Interviewer: The target is a pyridoxamine 5'-phosphate oxidase family protein from Mycobacteriaceae: MSSPIPASIRVLIDGPNYAHLSTVSAGGHPRNWVVWVAREDDNVLICTHAKAPKAKDMRRDPRVGLSITAFDNPYRMAALQGRVIAVRDDAACHYMDPISIKYTGAAFPSRGPGRVCFVIAIDNAGQARRRG

The starting nanobody, numbered sequentially along its chain, is: DVQLVESGGGLVHPGGSLRLSCAASGRTSSITLMGWFRQAPGKDREFVAAIYWDTGVAYYADSVQGRFTISRDNDKNSVYLQMNSLKPEDTAVYYCAAYVYRSGRYYNSDGVYWGRGTQVTVSS

Structure prediction before any mutation:
């Protein structure tokens, strides 16, 4: 069985590219967030605070979308569909520190109770078509 | 479980180079990311570099960017840290780390395995 995430898309997720997370609000309306991401095989990690609106959305409704664009080439882009399958404690920033280094070169500046990481299993991934 | 063994540390003069190696054994098929941390005397352990196992995408702490290069050899289950232009402030014990994916768990999994460390000393 092949991975649902093609190699070219794995490279986009692994690099320091900003991702756009879609969550579902309590009223059912889509919400969008700019996020940092990491990858664990076919899963994406998004680390945040449990009180953040995106965290509350994801605990309530596990369905998420993601889009990601290469920083240096807006036509290298991907759309992903997934669902939250786990939430990990990250009070010590065990997961967030490597992510923070990827995007900023420095460990994350805050930590403590309430830091969490959402594990999102990716069901579908595809690249957007070139504009004609 | 994953076991990690570091090697290649030693004493070098400022401006010199060293190459660290870390060999992984055990349940290595679940490794997604490997990297290096270091701990200088009297300081907290700090992140140095990491590399994604399957894509080879690498990233570095600002303090080593441009001087250190991480690479991997998937056939040997090994990662390497080429350290160039070494400075006295790079003196530390360097630890290899492996981040392991654990399906179906979202709490109490550490997900990170550590080696015992190798000493790097940069001194005149």
């Amino acid at each position: 069985m092949s991975s649902p995430i093609p190699a070219s898309i794995r490279v986009l997720i692994d690099g320091p590219n900003y991702a756009h997370l879609s969550t579902v609000s309590a009223g059912g309306h889509p919400r969008n967030w700019v996020v940092w991401v990491a990858r664990e095989d076919d899963n994406v990690l998004i680390c945040t605070h449990a009180k953040a609106p995106k965290a509350k959305d994801m605990r309530r409704d596990p369905r998420v979308g993601l889009s990601i664009t290469a920083f240096d080439n807006p036509y290298r882009m991907a759309a992903l569909q997934g669902r939250v399958i786990a939430v990990r404690d990250d009070a010590a920033c065990h997961y967030m520190d490597p992510i923070s280094i990827k995007y900023t070169g420095a460990a994350f500046p805050s930590r403590g109770p309430g830091r969490v990481c959402f594990v999102i299993a990716i069901d579908n991934a595809g690249q957007a078509r070139r504009r004609g | 479980d994953v076991q990690l063994v570091e090697s290649g540390g030693g004493l070098v003069h400022p401006g010199g180079s060293l190459r660290l190696s870390c060999a992984a054994s055990g349940r290595t098929s679940s490794i997604t990311l490997m990297g290096w941390f270091r701990q200088a005397p009297g300081k907290d352990r700090e992140f140095v570099a990491a590399i994604y196992w399957d894509t080879g995408v690498a990233y570095y702490a600002d303090s080593v960017q441009g001087r250190f290069t991480i690479s991997r050899d998937n056939d040997k289950n090994s990662v390497y840290l080429q350290m160039n232009s070494l400075k006295p402030e790079d003196t530390a014990v360097y630890y290899c780390a492996a981040y392991v994916y654990r399906s179906g768990r979202y709490y109490n999994s550490d997900g990170v395995y550590w080696g015992r460390g190798t000493q790097v000393t940069v001194s005149s």

Designer: All structures and binding outcomes here are computed, not measured.

Interviewer: Is the mutant with Thr55→Glu and Val57→Ile in the binder's CDR2 predicted to improve on the starting design?

Designer: No, it is a predicted step backward. The edits add a negative charge and a little hydrophobic bulk, but neither design has a reliable placement on the target, so contacts cannot explain the loss.

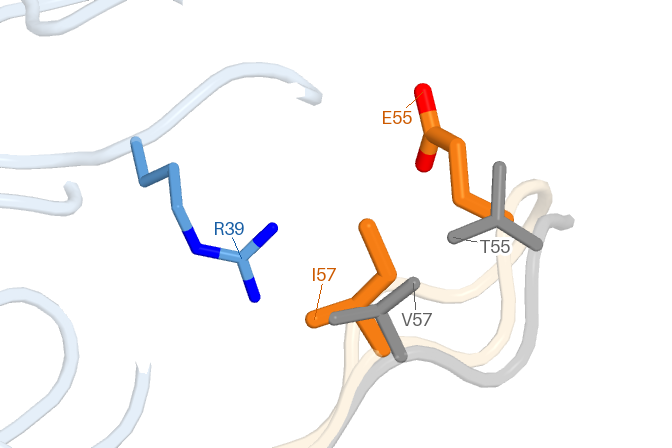
Thr55→Glu and Val57→Ile overlaid near target Arg39, with old side chains gray, new ones orange and target residues blue. These views use one predicted model apiece and draw its polar contacts as dashes; the description keeps to bonds found in a majority of the models.

Interviewer: What does Thr32→Asp, in CDR1, do to affinity?

Designer: It lowers the predicted affinity. A small neutral side chain becomes an acid, and how the binder sits remains uncertain with either. The starting design stays ahead.

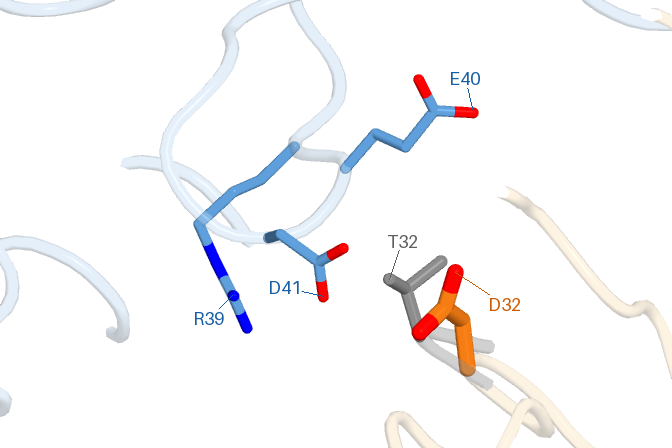
Thr32→Asp with target Arg39, Glu40 and Asp41.

Interviewer: I only have budget for mutants expected to bind better. Does Tyr99→Glu, in CDR3, qualify?

Designer: It doesn't; predicted binding goes down. An aromatic ring gives way to a flexible, charged side chain, but there is still no dependable pose from which to read a cause.

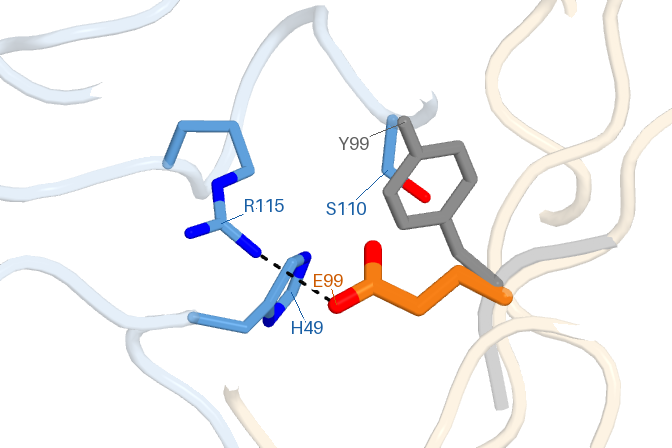
Tyr99→Glu in an overlay with target His49, Ser110 and Arg115.

Interviewer: Were the binder to carry Tyr59→Phe, in CDR2, how would it fare?

Designer: Far better, by prediction, and it now settles into a definite pose. Phe59 rests against Pro98, Ile101 and Lys102 on a target helix. Only a hydroxyl is removed, so I infer that this patch, including the lysine's carbon chain, prefers a ring with no polar tip to bury. This becomes the best design so far.

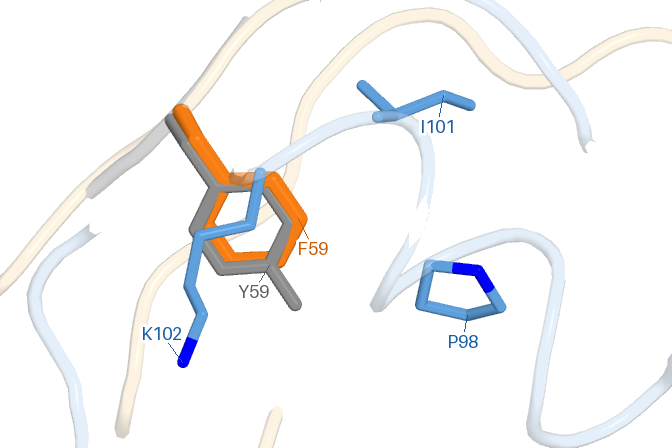
Tyr59→Phe with target Pro98, Ile101 and Lys102.

Interviewer: Quick question: does adding Val57→Tyr in CDR2 and Gly111→Ala in CDR3 make it bind better?

Designer: Yes, predicted binding rises greatly. Val57 meets only the target's Asp14, whereas the longer tyrosine also reaches Gly15, Pro16 and Lys102. Gly111 just grazes target Tyr95, while alanine packs against it and forms a hydrogen bond through its own backbone.

Elsewhere, binder Phe47 gains contact with target Pro98, and the backbone of binder Arg102 hydrogen-bonds to target Asn43, although binder Asp54 moves near the similarly charged target Asp41. Both edits plausibly fill space, but I cannot divide the credit. Both are carried forward.

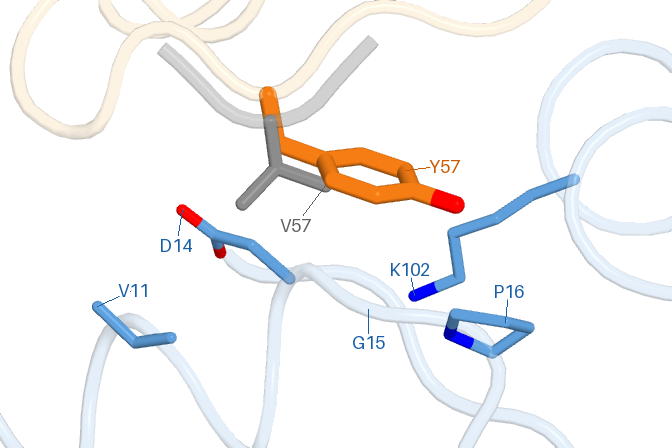
Val57→Tyr with target Val11, Asp14, Gly15, Pro16 and Lys102.

Interviewer: Judge Tyr52→Asp, in CDR2: does binding drop?

Designer: Yes, it is predicted to drop sharply. Tyr52 lies against the target's Asp14 and Arg39 and hydrogen-bonds to the Arg39 backbone. With aspartate, the pose becomes uncertain. An acid might seem a good partner for arginine, but this one probably lacks the reach and surface of the ring, and could repel Asp14.

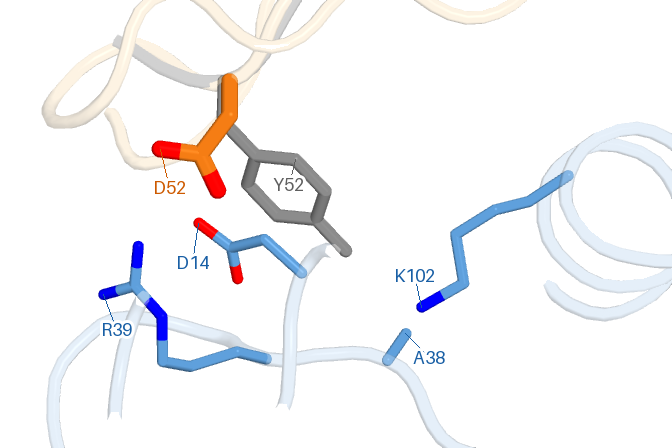
Tyr52→Asp in an overlay with target Asp14, Ala38, Arg39 and Lys102.

Interviewer: Would Tyr57→Ser together with Phe59→Tyr improve on the best design so far?

Designer: No, the prediction is a large step backward, with no trustworthy pose. Serine is probably too short to span target Asp14, Gly15, Pro16 and Lys102 as Tyr57 does. Position 59 also regains its hydroxyl where phenylalanine meets Pro98, Ile101 and Lys102. That fits the earlier preference for phenylalanine, though either edit could contribute.

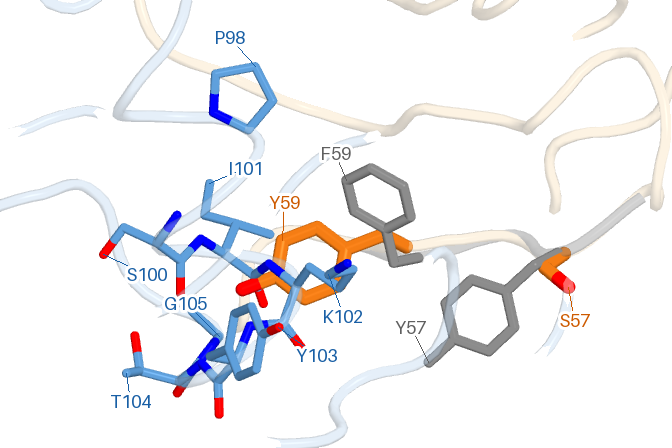
Phe59→Tyr and Tyr57→Ser in an overlay with the target stretch comprising Pro98 and Ser100 through Gly105.

Interviewer: How does Tyr107→Asp, in CDR3, affect affinity?

Designer: It lowers the computed affinity a great deal. Tyr107 leans on Ala86 in a target strand, and aspartate hardly reaches it. Swapping a broad ring for a short, charged group likely costs hydrophobic contact, though that one contact may not explain so large a fall.

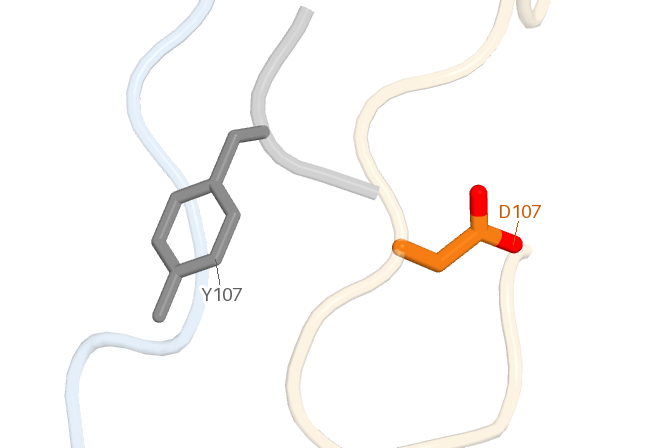
Tyr107→Asp in an overlay, with no target residue close enough to be drawn.

Interviewer: On the same budget, does Asp110→Glu, in CDR3, make the cut?

Designer: It doesn't; expected binding falls steeply. Asp110 hydrogen-bonds to the target's Tyr95, while glutamate only brushes that residue. The charge is unchanged, so the likely problem is geometry: one extra methylene puts the carboxylate out of position.

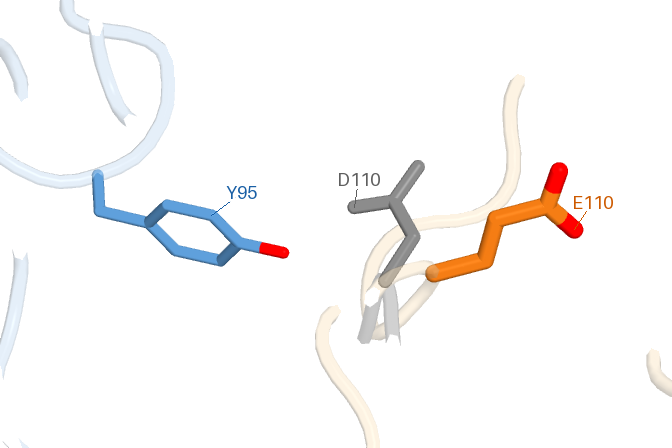
Asp110→Glu with target Tyr95.

Interviewer: How would the binder fare with Tyr57→Glu in CDR2 and Ser109→Gln in CDR3?

Designer: Likely far worse, according to the prediction, and its placement becomes unclear. Glutamate removes the ring covering target Asp14, Gly15, Pro16 and Lys102, and could bring a negative charge up against Asp14. Ser109 only skims target Arg88, and I cannot tell whether the larger glutamine adds to the damage.

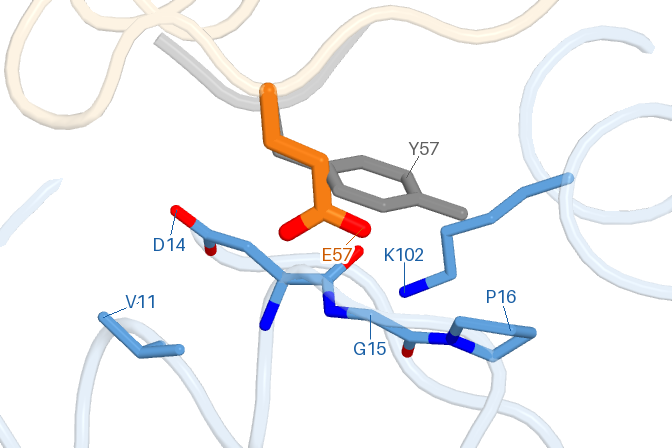
Tyr57→Glu in an overlay with target Val11, Asp14, Gly15, Pro16 and Lys102.

Interviewer: Do Tyr99→Asn and Tyr107→His, both in CDR3, make it bind better?

Designer: No, it is modelled to bind much worse, without a reliable pose. Tyr99 hydrogen-bonds to the backbone of target His94 and packs against Tyr95, and Tyr107 covers Ala86. Both replacements can form hydrogen bonds, but they are smaller and may not span the same gaps. Their effects cannot be separated.

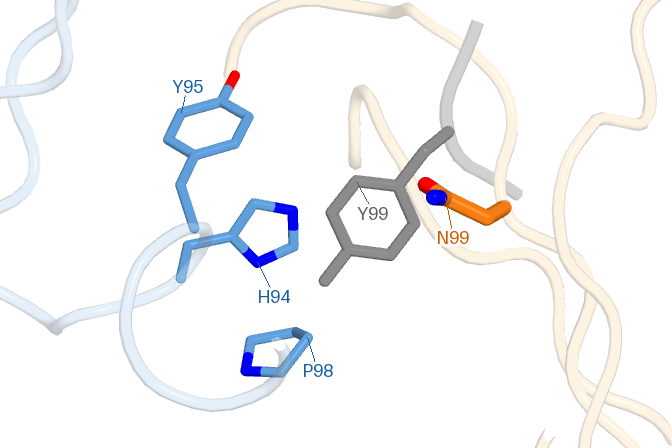
Tyr99→Asn with target His94, Tyr95 and Pro98.

Interviewer: Judge Phe59→Trp: does binding drop?

Designer: Yes, predicted binding drops heavily. Phenylalanine fits against target Pro98, Ile101 and Lys102, whereas tryptophan leaves the pose in doubt. Like tyrosine, it is larger and carries a polar group, so this site seems to want a compact, wholly nonpolar ring.

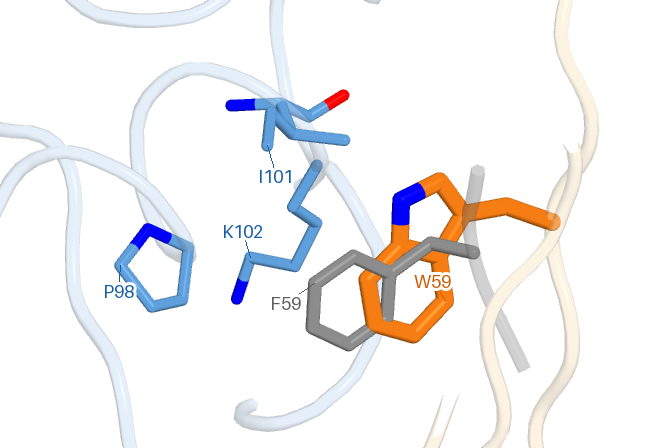
Phe59→Trp with target Pro98, Ile101 and Lys102.

Interviewer: Is Val112→Ile, in CDR3, predicted to be an improvement?

Designer: Yes, it is a predicted improvement. Valine contacts target Tyr95, and isoleucine, one carbon larger, reaches His94 as well. The binder's framework Phe37 also comes against His94 and Pro98, while binder Thr55 loses touch with target Val11 and binder Phe59 with Ile101. Closer packing around His94 appears to outweigh those losses. This is now the best design so far.

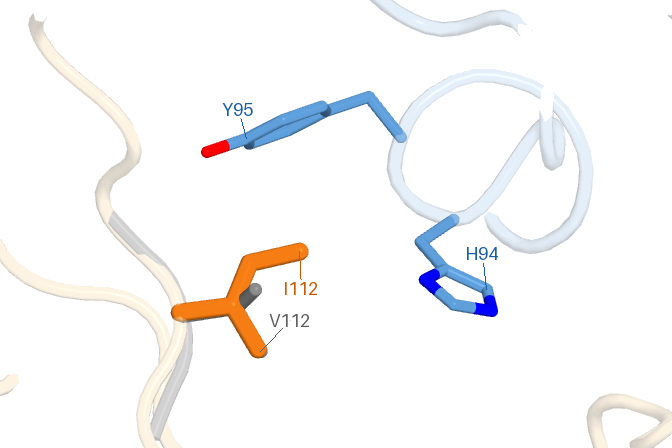
Val112→Ile with target His94 and Tyr95.

Interviewer: What does Tyr101→Phe, in CDR3, do to affinity?

Designer: It greatly lowers the predicted affinity. The binder's Tyr101 sits against target Asp41, Asp42 and Asn43, while phenylalanine shifts to Glu40, Asp41 and Asn43. Binder Phe37 loses His94 and Pro98, and easing the like-charge approach of binder Asp54 to Asp41 does not compensate. This polar, acidic patch probably favors the hydroxyl, although no specific hydrogen bond accounts for it.

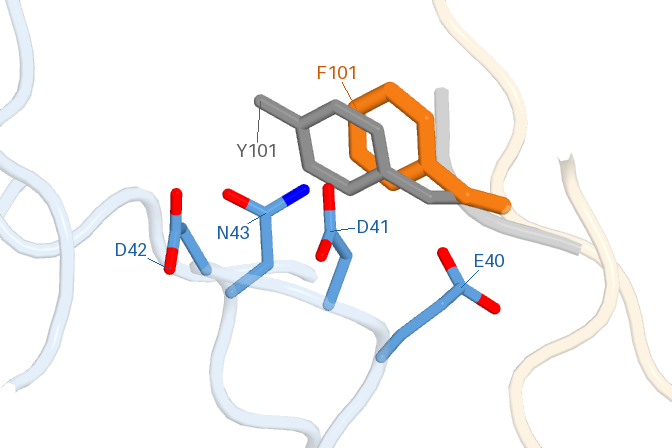
Tyr101→Phe with target Glu40, Asp41, Asp42 and Asn43.

Interviewer: If I pay only for expected gains, does Thr55→Ile qualify?

Designer: It doesn't; computed binding goes far down, and the pose is no longer dependable. Thr55 nestles against Arg10 and Asp14 on a target helix and hydrogen-bonds to Asp14. Isoleucine keeps the branched shape but has no hydroxyl, so it presumably gives up that bond and sets a greasy group between charged residues.

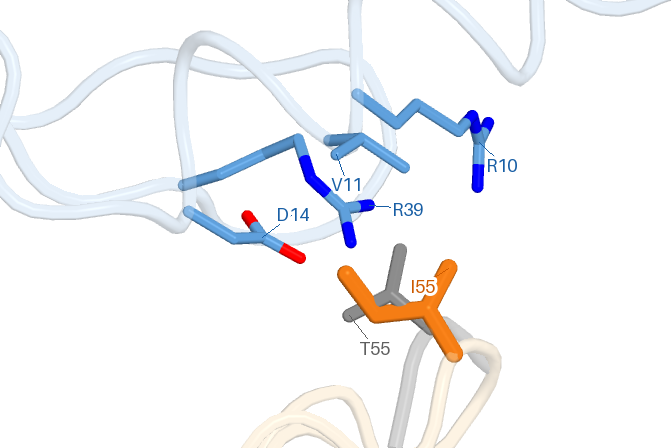
Thr55→Ile in an overlay with target Arg10, Val11, Asp14 and Arg39.

Interviewer: Were the binder to carry Asp110→Asn and Ile112→Leu, how would it compare?

Designer: Likely worse, the prediction says. Asparagine loses the hydrogen bond that Asp110 makes to target Tyr95 and is left barely in contact. Leucine still meets His94 and Tyr95, as isoleucine does. The lost bond is the visible change and echoes the glutamate mutant, but leucine's different branching could matter too.

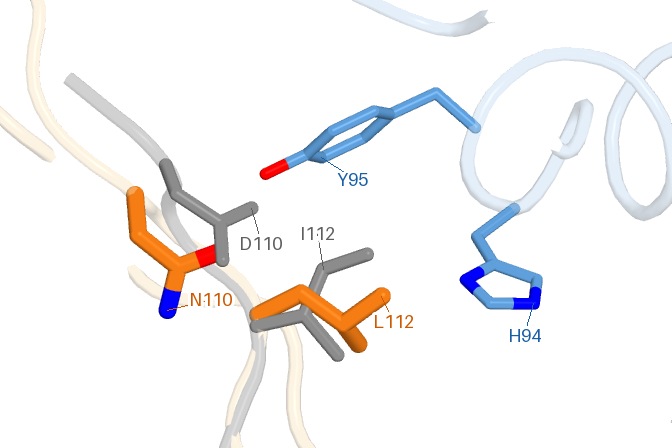
Ile112→Leu and Asp110→Asn with target His94 and Tyr95.

Interviewer: Does Ile112→Thr make it bind better?

Designer: No, it is predicted to bind far worse. Threonine keeps contact with target His94 and adds a hydrogen bond to it, but loses Tyr95. Binder Phe37 comes away from His94 and Pro98, and binder Thr32 from Asp41. Binder Thr55, Phe59 and Tyr99 pick up target Val11, Ile101 and His94, respectively, without making up the difference. I infer that nonpolar bulk is worth more here than a new hydrogen bond.

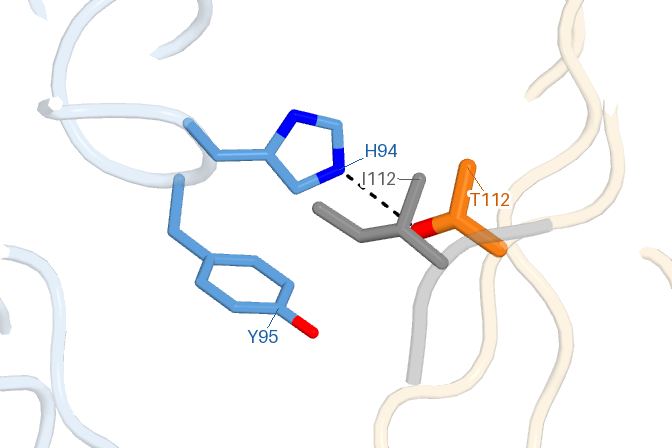
Ile112→Thr with target His94 and Tyr95.

Interviewer: Which design comes out best overall?

Designer: The one carrying Val57→Tyr, Tyr59→Phe, Gly111→Ala and Val112→Ile. It is predicted to bind far better than the starting design, with a well-defined interface. Its sequence is: DVQLVESGGGLVHPGGSLRLSCAASGRTSSITLMGWFRQAPGKDREFVAAIYWDTGYAFYADSVQGRFTISRDNDKNSVYLQMNSLKPEDTAVYYCAAYVYRSGRYYNSDAIYWGRGTQVTVSS

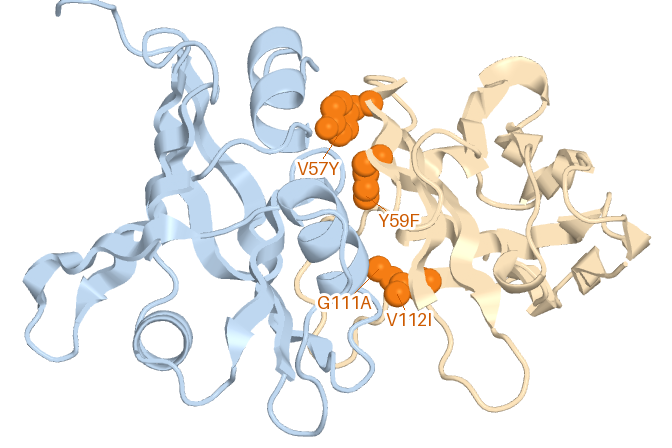
The whole final complex, with the target pale blue, the binder pale orange and side chains that differ from the start as orange spheres.

Interviewer: What does this target want from a binder?

Designer: The predictions favor close, mostly nonpolar packing along the target's His94, Tyr95, Pro98, Ile101 and Lys102. That means phenylalanine at binder position 59 and isoleucine at 112, supported by framework Phe37, Phe47 and Trp114. Tyr99 and Ala111 both pack and hydrogen-bond along this stretch, though neither is changed alone in a well-placed design. Aspartate at 110 appears to have the right geometry for target Tyr95.

Around the target's Arg10, Asp14 and Arg39, they favor side chains that combine packing with hydrogen bonding, namely binder Tyr52 and Thr55. Binder Asp54 makes salt bridges to both arginines, and Tyr57, favored alongside Ala111, spans from Asp14 to Lys102. Tyrosine is also preferred at binder position 101, facing the acidic loop, and at 107, over target Ala86.

The predictions argue against replacing these tyrosines with acids or small polar residues, enlarging the ring at 59, lengthening the acid at 110 or making 112 polar. Hydroxyls need judging site by site: the modelled binder does better without one at 59 and 112, and better with one at 55 and 101.